Designing a nanobody against a Veg family protein

The target is a Veg family protein from Bacillota: MQENNLIQAIRSEVEQNIGRTVVVRADKGRKRIVTKEGVIENAFDDVFTVRISNSFDMERTVSYTYTDVLTSTVKLTVY

The starting nanobody, numbered sequentially along its chain, is: EVQLVESGGGVVQPGGSLRLSCAASGFTDDNARYSWVRQAPGKGPEWVSSILFKFQIIYYADSVKGRFTISRDNSKNTLYLQMNSLRPEDTALYYCARELFGQSLNFLKSSQGTLVTVSS

Structure prediction before any mutation:
Amino acid sequence: MQENNLIQAIRSEVEQNIGRTVVVRADKGRKRIVTKEGVIENAFDDVFTVRISNSFDMERTVSYTYTDVLTSTVKLTVY
Amino acid sequence: EVQLVESGGGVVQPGGSLRLSCAASGFTDDNARYSWVRQAPGKGPEWVSSILFKFQIIYYADSVKGRFTISRDNSKNTLYLQMNSLRPEDTALYYCARELFGQSLNFLKSSQGTLVTVSS
Repeated sequence: MQENNLIQAIRSEVEQNIGRTVVVRADKGRKRIVTKEGVIENAFDDVFTVRISNSFDMERTVSYTYTDVLTSTVKLTVY
Repeated sequence: EVQLVESGGGVVQPGGSLRLSCAASGFTDDNARYSWVRQAPGKGPEWVSSILFKFQIIYYADSVKGRFTISRDNSKNTLYLQMNSLRPEDTALYYCARELFGQSLNFLKSSQGTLVTVSS
């Protein structure tokens, strides 16, 4: 399967879960794993966004690429 | 044709742990969805967890959130279900099932299952 077809499959999966809670586990290299919990907000052509709230009731939007999901640099757990 | 074989079931005390395995023959690198489904005595099938194998997009049922972990081993074409903090209501025959991209899950195509009994 061409890489573009796999990217579209990932995008479609993310689109189907807009509005759901997600835990995003990102491998930052050098054995550093960063985990964030938020709500899947939007799915764009190359990236999707997750709305994250911190402990001070501040909301921010973080973007991730579908390529990072394809390579398992980013792993998603949808609740 | 992909064949799935479950193993790792057994008898454990409440609060115990088990790791179930689902070995796939004829492994595919397509975005296939793999699921764990369980059936308790006298009840219908209940979906437990899913993983899109290639991308590691993971889903859990509310009843197992925080206690069960689905994972895969790229080198062995094997899926795992790590079950912790087991409760008597987790007693069931556990199946793994494969759903092709864009198709509904077909639970009845799975193999024999593996029995998990949680009893004091």

Every statement about binding here comes from evaluating predicted structures, so both the structures and the outcomes are computed rather than measured.

What happens with tryptophan in place of the binder's Gln56 and asparagine in place of Tyr59?

Prediction: The mutant ranks worse than the starting design, which remains the reference, the best design so far. Gln56 lay against target Lys75, while Tyr59 hydrogen-bonded to target Glu13 and Asn17 and touched Val78. The mutant cannot be placed reliably on the target. Asparagine may be too short to reach the tyrosine's partners, or tryptophan too bulky for its site.

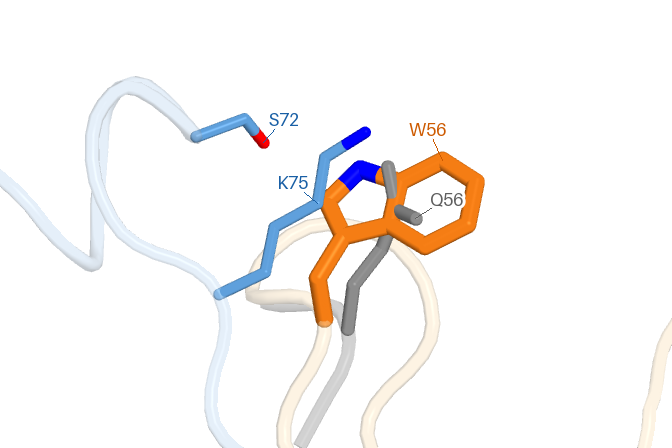
Tryptophan in place of Gln56, with the old side chain gray, the new one orange, and target Ser72 and Lys75 blue. Dashes in these pictures mark polar contacts in a single prediction; some don't hold up in repeat predictions, and the text doesn't count them.

How does the binder fare with arginine in place of Ile57 and glycine in place of Ile58?

Prediction: Computed binding goes down sharply. Ile57 nestled against target Glu13, Val69 and Leu76. Ile58 touched target Thr77 and made backbone hydrogen bonds to Leu76 and Val78, pairing with that strand as in a sheet. No dependable pose emerges for the mutant, but a charge in a partly greasy site and a flexible glycine in a paired strand could both be costly.

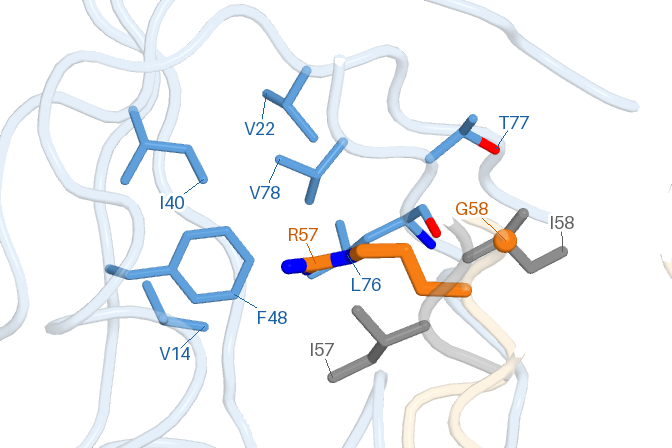
Arginine in place of Ile57 and glycine in place of Ile58, overlaid on the earlier pose near target Leu76, Thr77 and Val78.

What about alanine in place of Gln56 and leucine in place of Ile58?

Prediction: This pair is favored by the calculation, and both swaps enter the reference. Ala56 trades the glutamine's contact with target Lys75 for one with Val69 and adds a backbone hydrogen bond to Leu76. Leu58 keeps the isoleucine's contacts. Nearby, binder Phe53 now meets target Glu13, and binder Phe55 meets target Ser72 and Lys75. A small nonpolar side chain at 56 may help the strands settle together, though neither swap is tested alone.

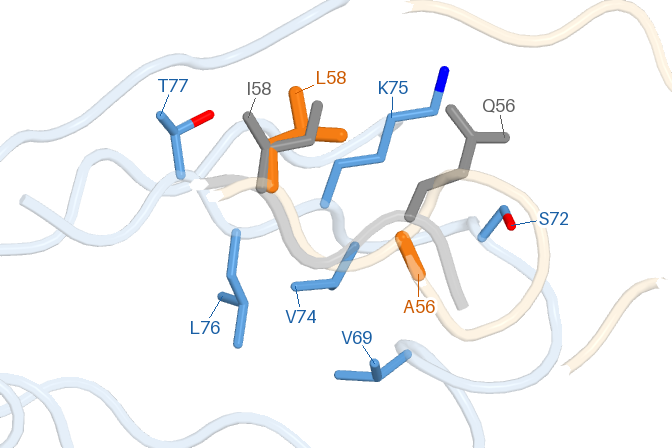
Alanine in place of Gln56 and leucine in place of Ile58, beside target Val69, Lys75, Leu76 and Thr77.

What follows from glycine in place of Ala56 and alanine in place of Phe101?

Prediction: Binding is predicted to be weaker. Gly56 keeps the backbone bond to target Leu76 but has no methyl group to rest on Val69. Phe101 covered Leu6 and Ala9 on a target helix, whereas Ala101 finds no lasting contact. Binder Asn31 and Phe53 also lose contacts on that helix, and binder Phe55 takes up Leu6, Ala9 and Ile10 there. Both swaps remove nonpolar surface, a plausible cause of the decline.

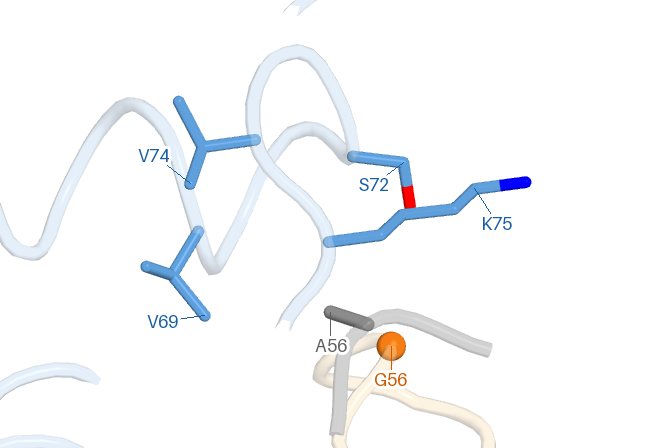
Glycine in place of Ala56, with target Val69, Ser72, Val74 and Lys75.

Where does the design rank with glutamine in place of Ala56 and methionine in place of Phe101?

Prediction: It ranks worse than the reference. Gln56 returns to target Lys75 and leaves Val69, although the backbone bond to Leu76 survives. Met101 only grazes target Ala9, suggesting that a flexible chain covers the helix less well than a ring. Again binder Asn31 and Phe53 lose helix contacts, while Phe55 picks up target Leu6, Ile10 and Leu70.

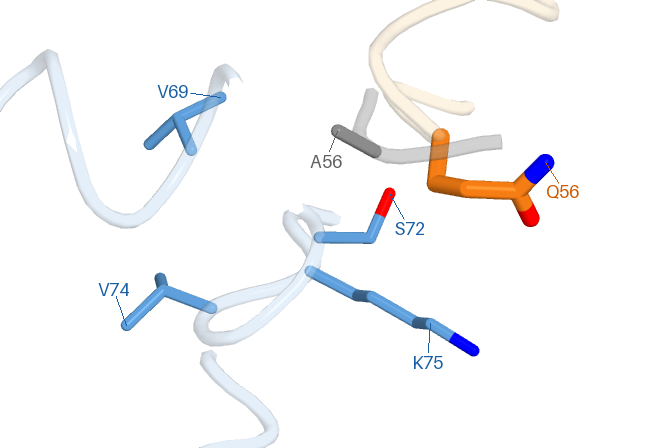
Glutamine in place of Ala56, near target Val69, Ser72, Val74 and Lys75.

What is the effect of glycine in place of Phe55 and valine in place of Leu100?

Prediction: Computed binding goes up, and this mutant becomes the reference, with Ala56 and Leu58 retained. The contacts do not explain the gain. Phe55 leaned on target Ser72 and Lys75, Gly55 merely brushes Lys75, and neither residue at 100 touches the target consistently. Glycine might let the binder's loop turn with less strain, but an indirect effect of Val100 is also possible.

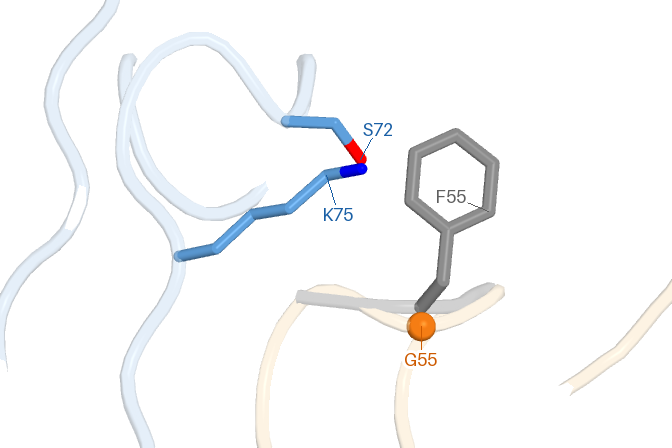
Glycine in place of Phe55, beside target Ser72 and Lys75.

How does the calculation treat tyrosine in place of Leu52 and lysine in place of Ala56?

Prediction: The mutant is strongly disfavored. Tyr52 rests on target Glu13 as leucine did, and Lys56 keeps the alanine's contacts while adding target Leu70. Binder Tyr60 even gains a backbone bond to target Val78, and Phe53 replaces the binder's Asn31 against target Leu6. These contacts offer no clear reason for the loss. The larger side chains may crowd the interface, or lysine may pay for bringing its charge near nonpolar residues.

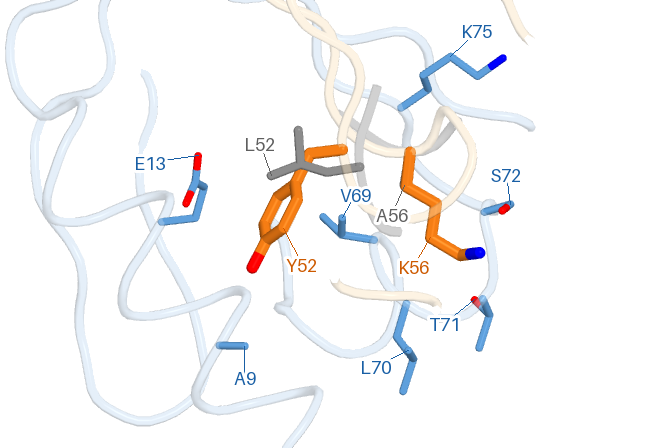
Tyrosine in place of Leu52 and lysine in place of Ala56, with target Glu13, Val69 and Leu70.

What comes of lysine in place of Leu52 and glutamate in place of Ala56?

Prediction: Modelled binding is far weaker. Leu52 sat against target Glu13, so lysine might seem to offer a salt bridge, but the mutant yields no trustworthy pose in which to look for one. Ala56 sat against target Val69, where a glutamate would probably have to shed water with little in return.

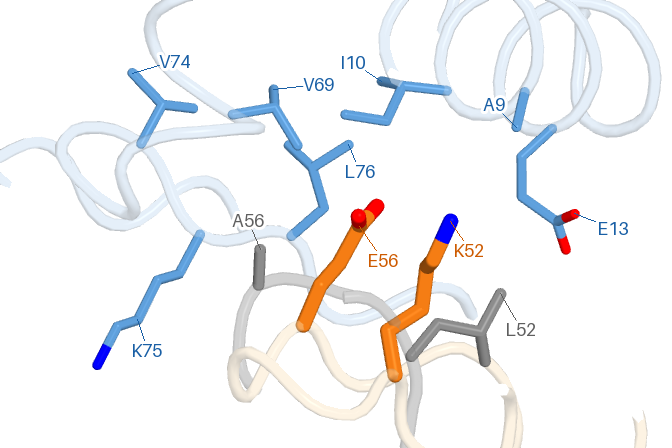
Lysine in place of Leu52 and glutamate in place of Ala56, overlaid on the earlier pose near target Glu13, Val69 and Lys75.

What changes with threonine in place of Gly55 and phenylalanine in place of Tyr59?

Prediction: Computed binding goes down. Thr55 only skims target Ser72 and Lys75, adding little to the glycine's light touch. Phe59 still lies against target Asn17 and Val78, but without a hydroxyl it loses the hydrogen bonds to Glu13 and Asn17. Binder Ile57 also leaves Glu13, while Tyr60 gains contacts with target Val78 and Tyr79. The missing hydroxyl is a likely cost, though losing flexibility at 55 may contribute.

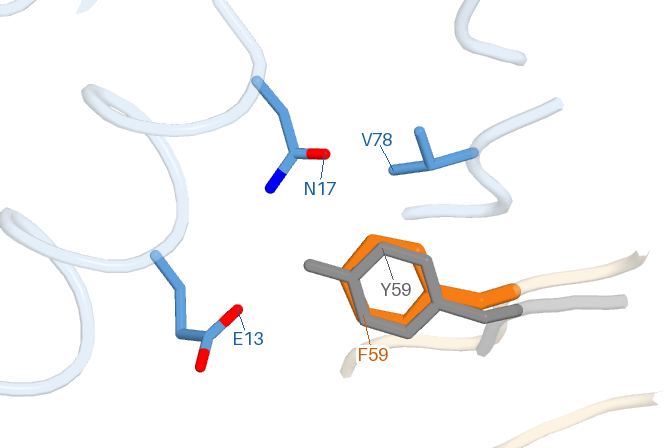
Phenylalanine in place of Tyr59, with target Glu13, Asn17 and Val78.

How does glycine in place of both Leu52 and Ala56 compare with the reference?

Prediction: It ranks far worse. Gly52 scarcely reaches target Glu13, and Gly56 loses target Val69 while keeping its backbone bond. Binder Phe53 slips off target Ile10 and Tyr59 fits less closely against target Asn17, although binder Lys54 gains target Leu70. Together with Gly55, the swaps put three glycines in a short stretch, which may leave the loop too loose.

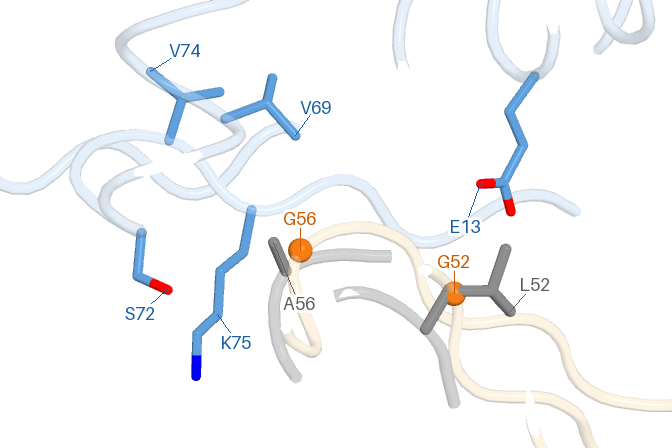
Glycine in place of both Leu52 and Ala56, near target Glu13, Val69 and Lys75.

What do valine in place of Leu52 and asparagine in place of Phe53 do?

Prediction: They make predicted binding much weaker. Val52 still touches target Glu13. Phe53 had covered target Ala9 and Ile10, and Asn53 gives these up for a hydrogen bond to the backbone of target Val69. That polar bond probably cannot repay the lost nonpolar contact, though the shorter, branched valine may share the blame.

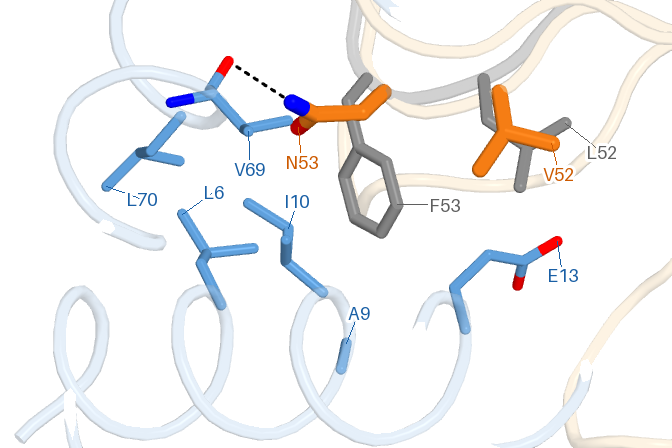
Valine in place of Leu52 and asparagine in place of Phe53, with target Ala9, Ile10, Glu13 and Val69.

What is the result of glutamate in place of Phe53 and histidine in place of Tyr59?

Prediction: The pair is heavily disfavored by the calculation. Glu53 leaves target Ala9 and lies against Ile10 and Leu70, greasy neighbors that are likely to suit a charge poorly. His59 keeps a hydrogen bond to target Glu13 and contact with Val78, but no longer reaches Asn17. New contacts from binder Tyr60 to target Val78 and Tyr79 do not rescue the mutant.

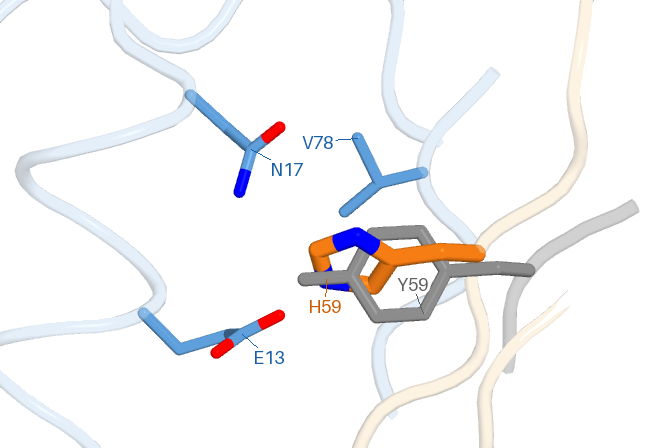
Histidine in place of Tyr59, beside target Glu13, Asn17 and Val78.

And with tyrosine in place of Phe53 and glutamate in place of Ala56?

Prediction: Computed binding falls steeply. The mutant's position on the target is too uncertain to read contacts from. In the reference, Phe53 faces target Ala9 and Ile10 and Ala56 faces target Val69, so both swaps may push polar groups onto nonpolar surface. The earlier Glu56 mutant also lacked a reliable pose, which casts suspicion on glutamate without clearing tyrosine.

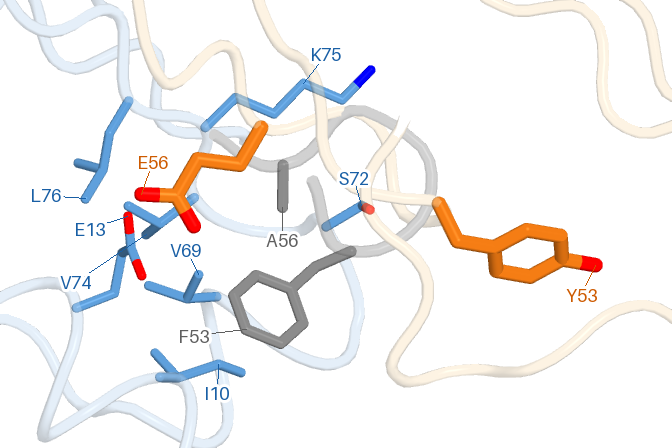
Tyrosine in place of Phe53 and glutamate in place of Ala56, overlaid on the earlier pose near target Ile10, Glu13 and Val69.

How does a mutant with tryptophan in place of Phe53 and asparagine in place of Leu58 fare?

Prediction: This one ranks much worse. Trp53 touches target Leu6 and Leu70 instead of Ala9 and Ile10, perhaps because the larger ring does not fit the same spot. Asn58 preserves the backbone bonds and the contact with target Thr77, but asparagine generally suits strands less well than leucine or isoleucine. Either swap could be responsible.

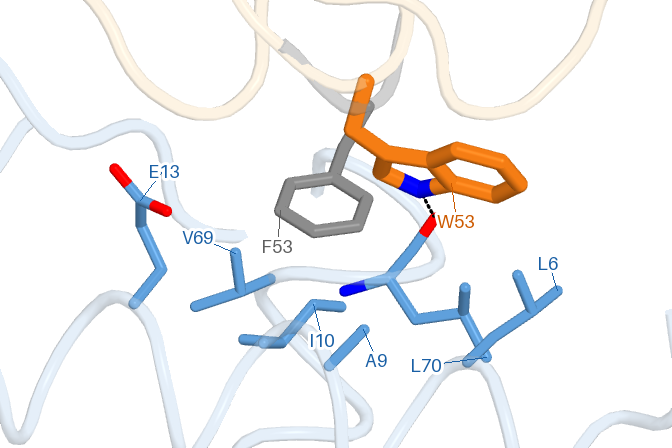
Tryptophan in place of Phe53, with target Leu6, Ala9, Ile10 and Leu70.

What happens with serine in place of Leu52 and glycine in place of Ala56?

Prediction: The calculation disfavors the mutant. Ser52 hydrogen-bonds to target Glu13, where leucine simply rested against it. Gly56 again loses target Val69, and binder Tyr59 sits less snugly against target Asn17. The drop is milder than with glycine at both positions, so serine appears to serve better than glycine at 52, possibly through that bond.

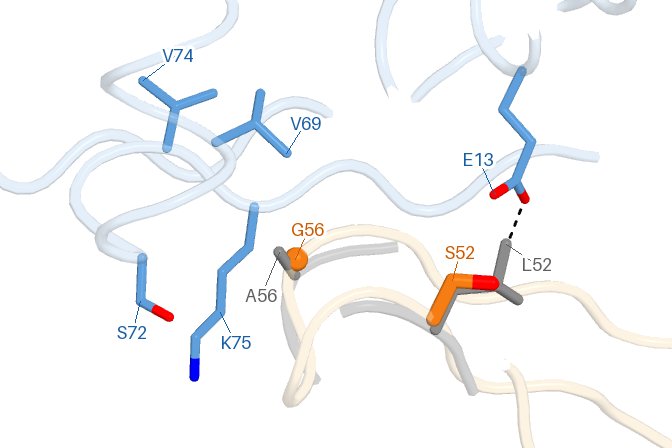
Serine in place of Leu52 and glycine in place of Ala56, near target Glu13, Val69 and Lys75.

What about threonine in place of Asn31 and asparagine in place of Arg33?

Prediction: Computed binding is essentially unchanged, and the reference stays. Asn31 touched target Leu6 and Arg33 formed a salt bridge with target Glu13, while neither replacement holds a contact. Those interactions seem to add little, perhaps because water competes well for charged and polar groups.

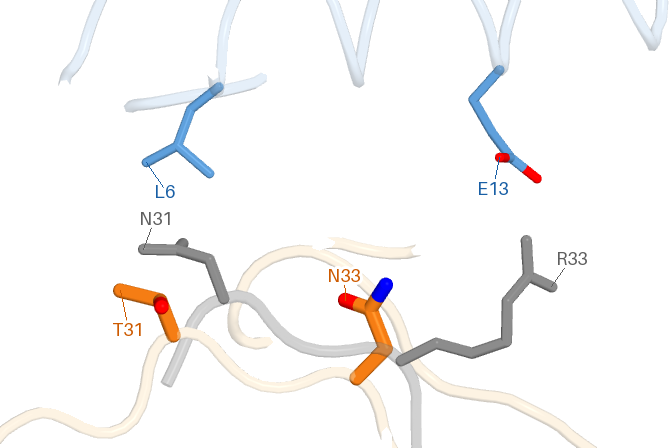
Threonine in place of Asn31 and asparagine in place of Arg33, with target Leu6 and Glu13.

The best design overall carries Gly55, Ala56, Leu58 and Val100. It ranks far better than the start, and its interface is predicted with moderate confidence. Its sequence is: EVQLVESGGGVVQPGGSLRLSCAASGFTDDNARYSWVRQAPGKGPEWVSSILFKGAILYYADSVKGRFTISRDNSKNTLYLQMNSLRPEDTALYYCAREVFGQSLNFLKSSQGTLVTVSS

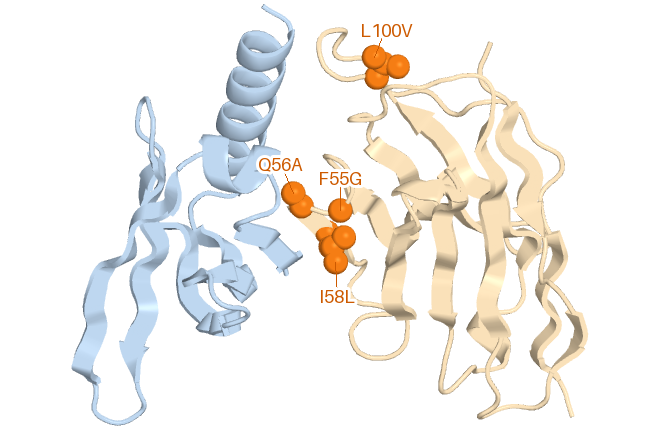
The whole final complex, with the target pale blue, the binder pale orange and side chains that differ from the start as orange spheres.

The predictions favor a binder that pairs with the target's strand and covers the neighboring helix. Binder positions 56 and 58 supply backbone bonds to target Leu76 and Val78, with a small alanine at 56 against target Val69, a nonpolar isoleucine at 57 and leucine at 58. On the helix, the favored arrangement puts Phe53 over target Ala9 and Ile10, Phe101 over target Ala9, and Leu52 against target Glu13, while the hydroxyl of Tyr59 reaches both Glu13 and Asn17 of the target. Binder position 55 needs no side chain, and the salt bridge from Arg33 appears dispensable.

Because the swaps come in pairs, advice on single positions is an inference. With that caution, the predictions argue against charges at 52, 53, 56 or 57, larger rings at 53, bulky residues or glycine at 52 or 56, and replacing Tyr59 or Phe101. They appear to reward a close nonpolar fit around the paired strands more than added contacts as such.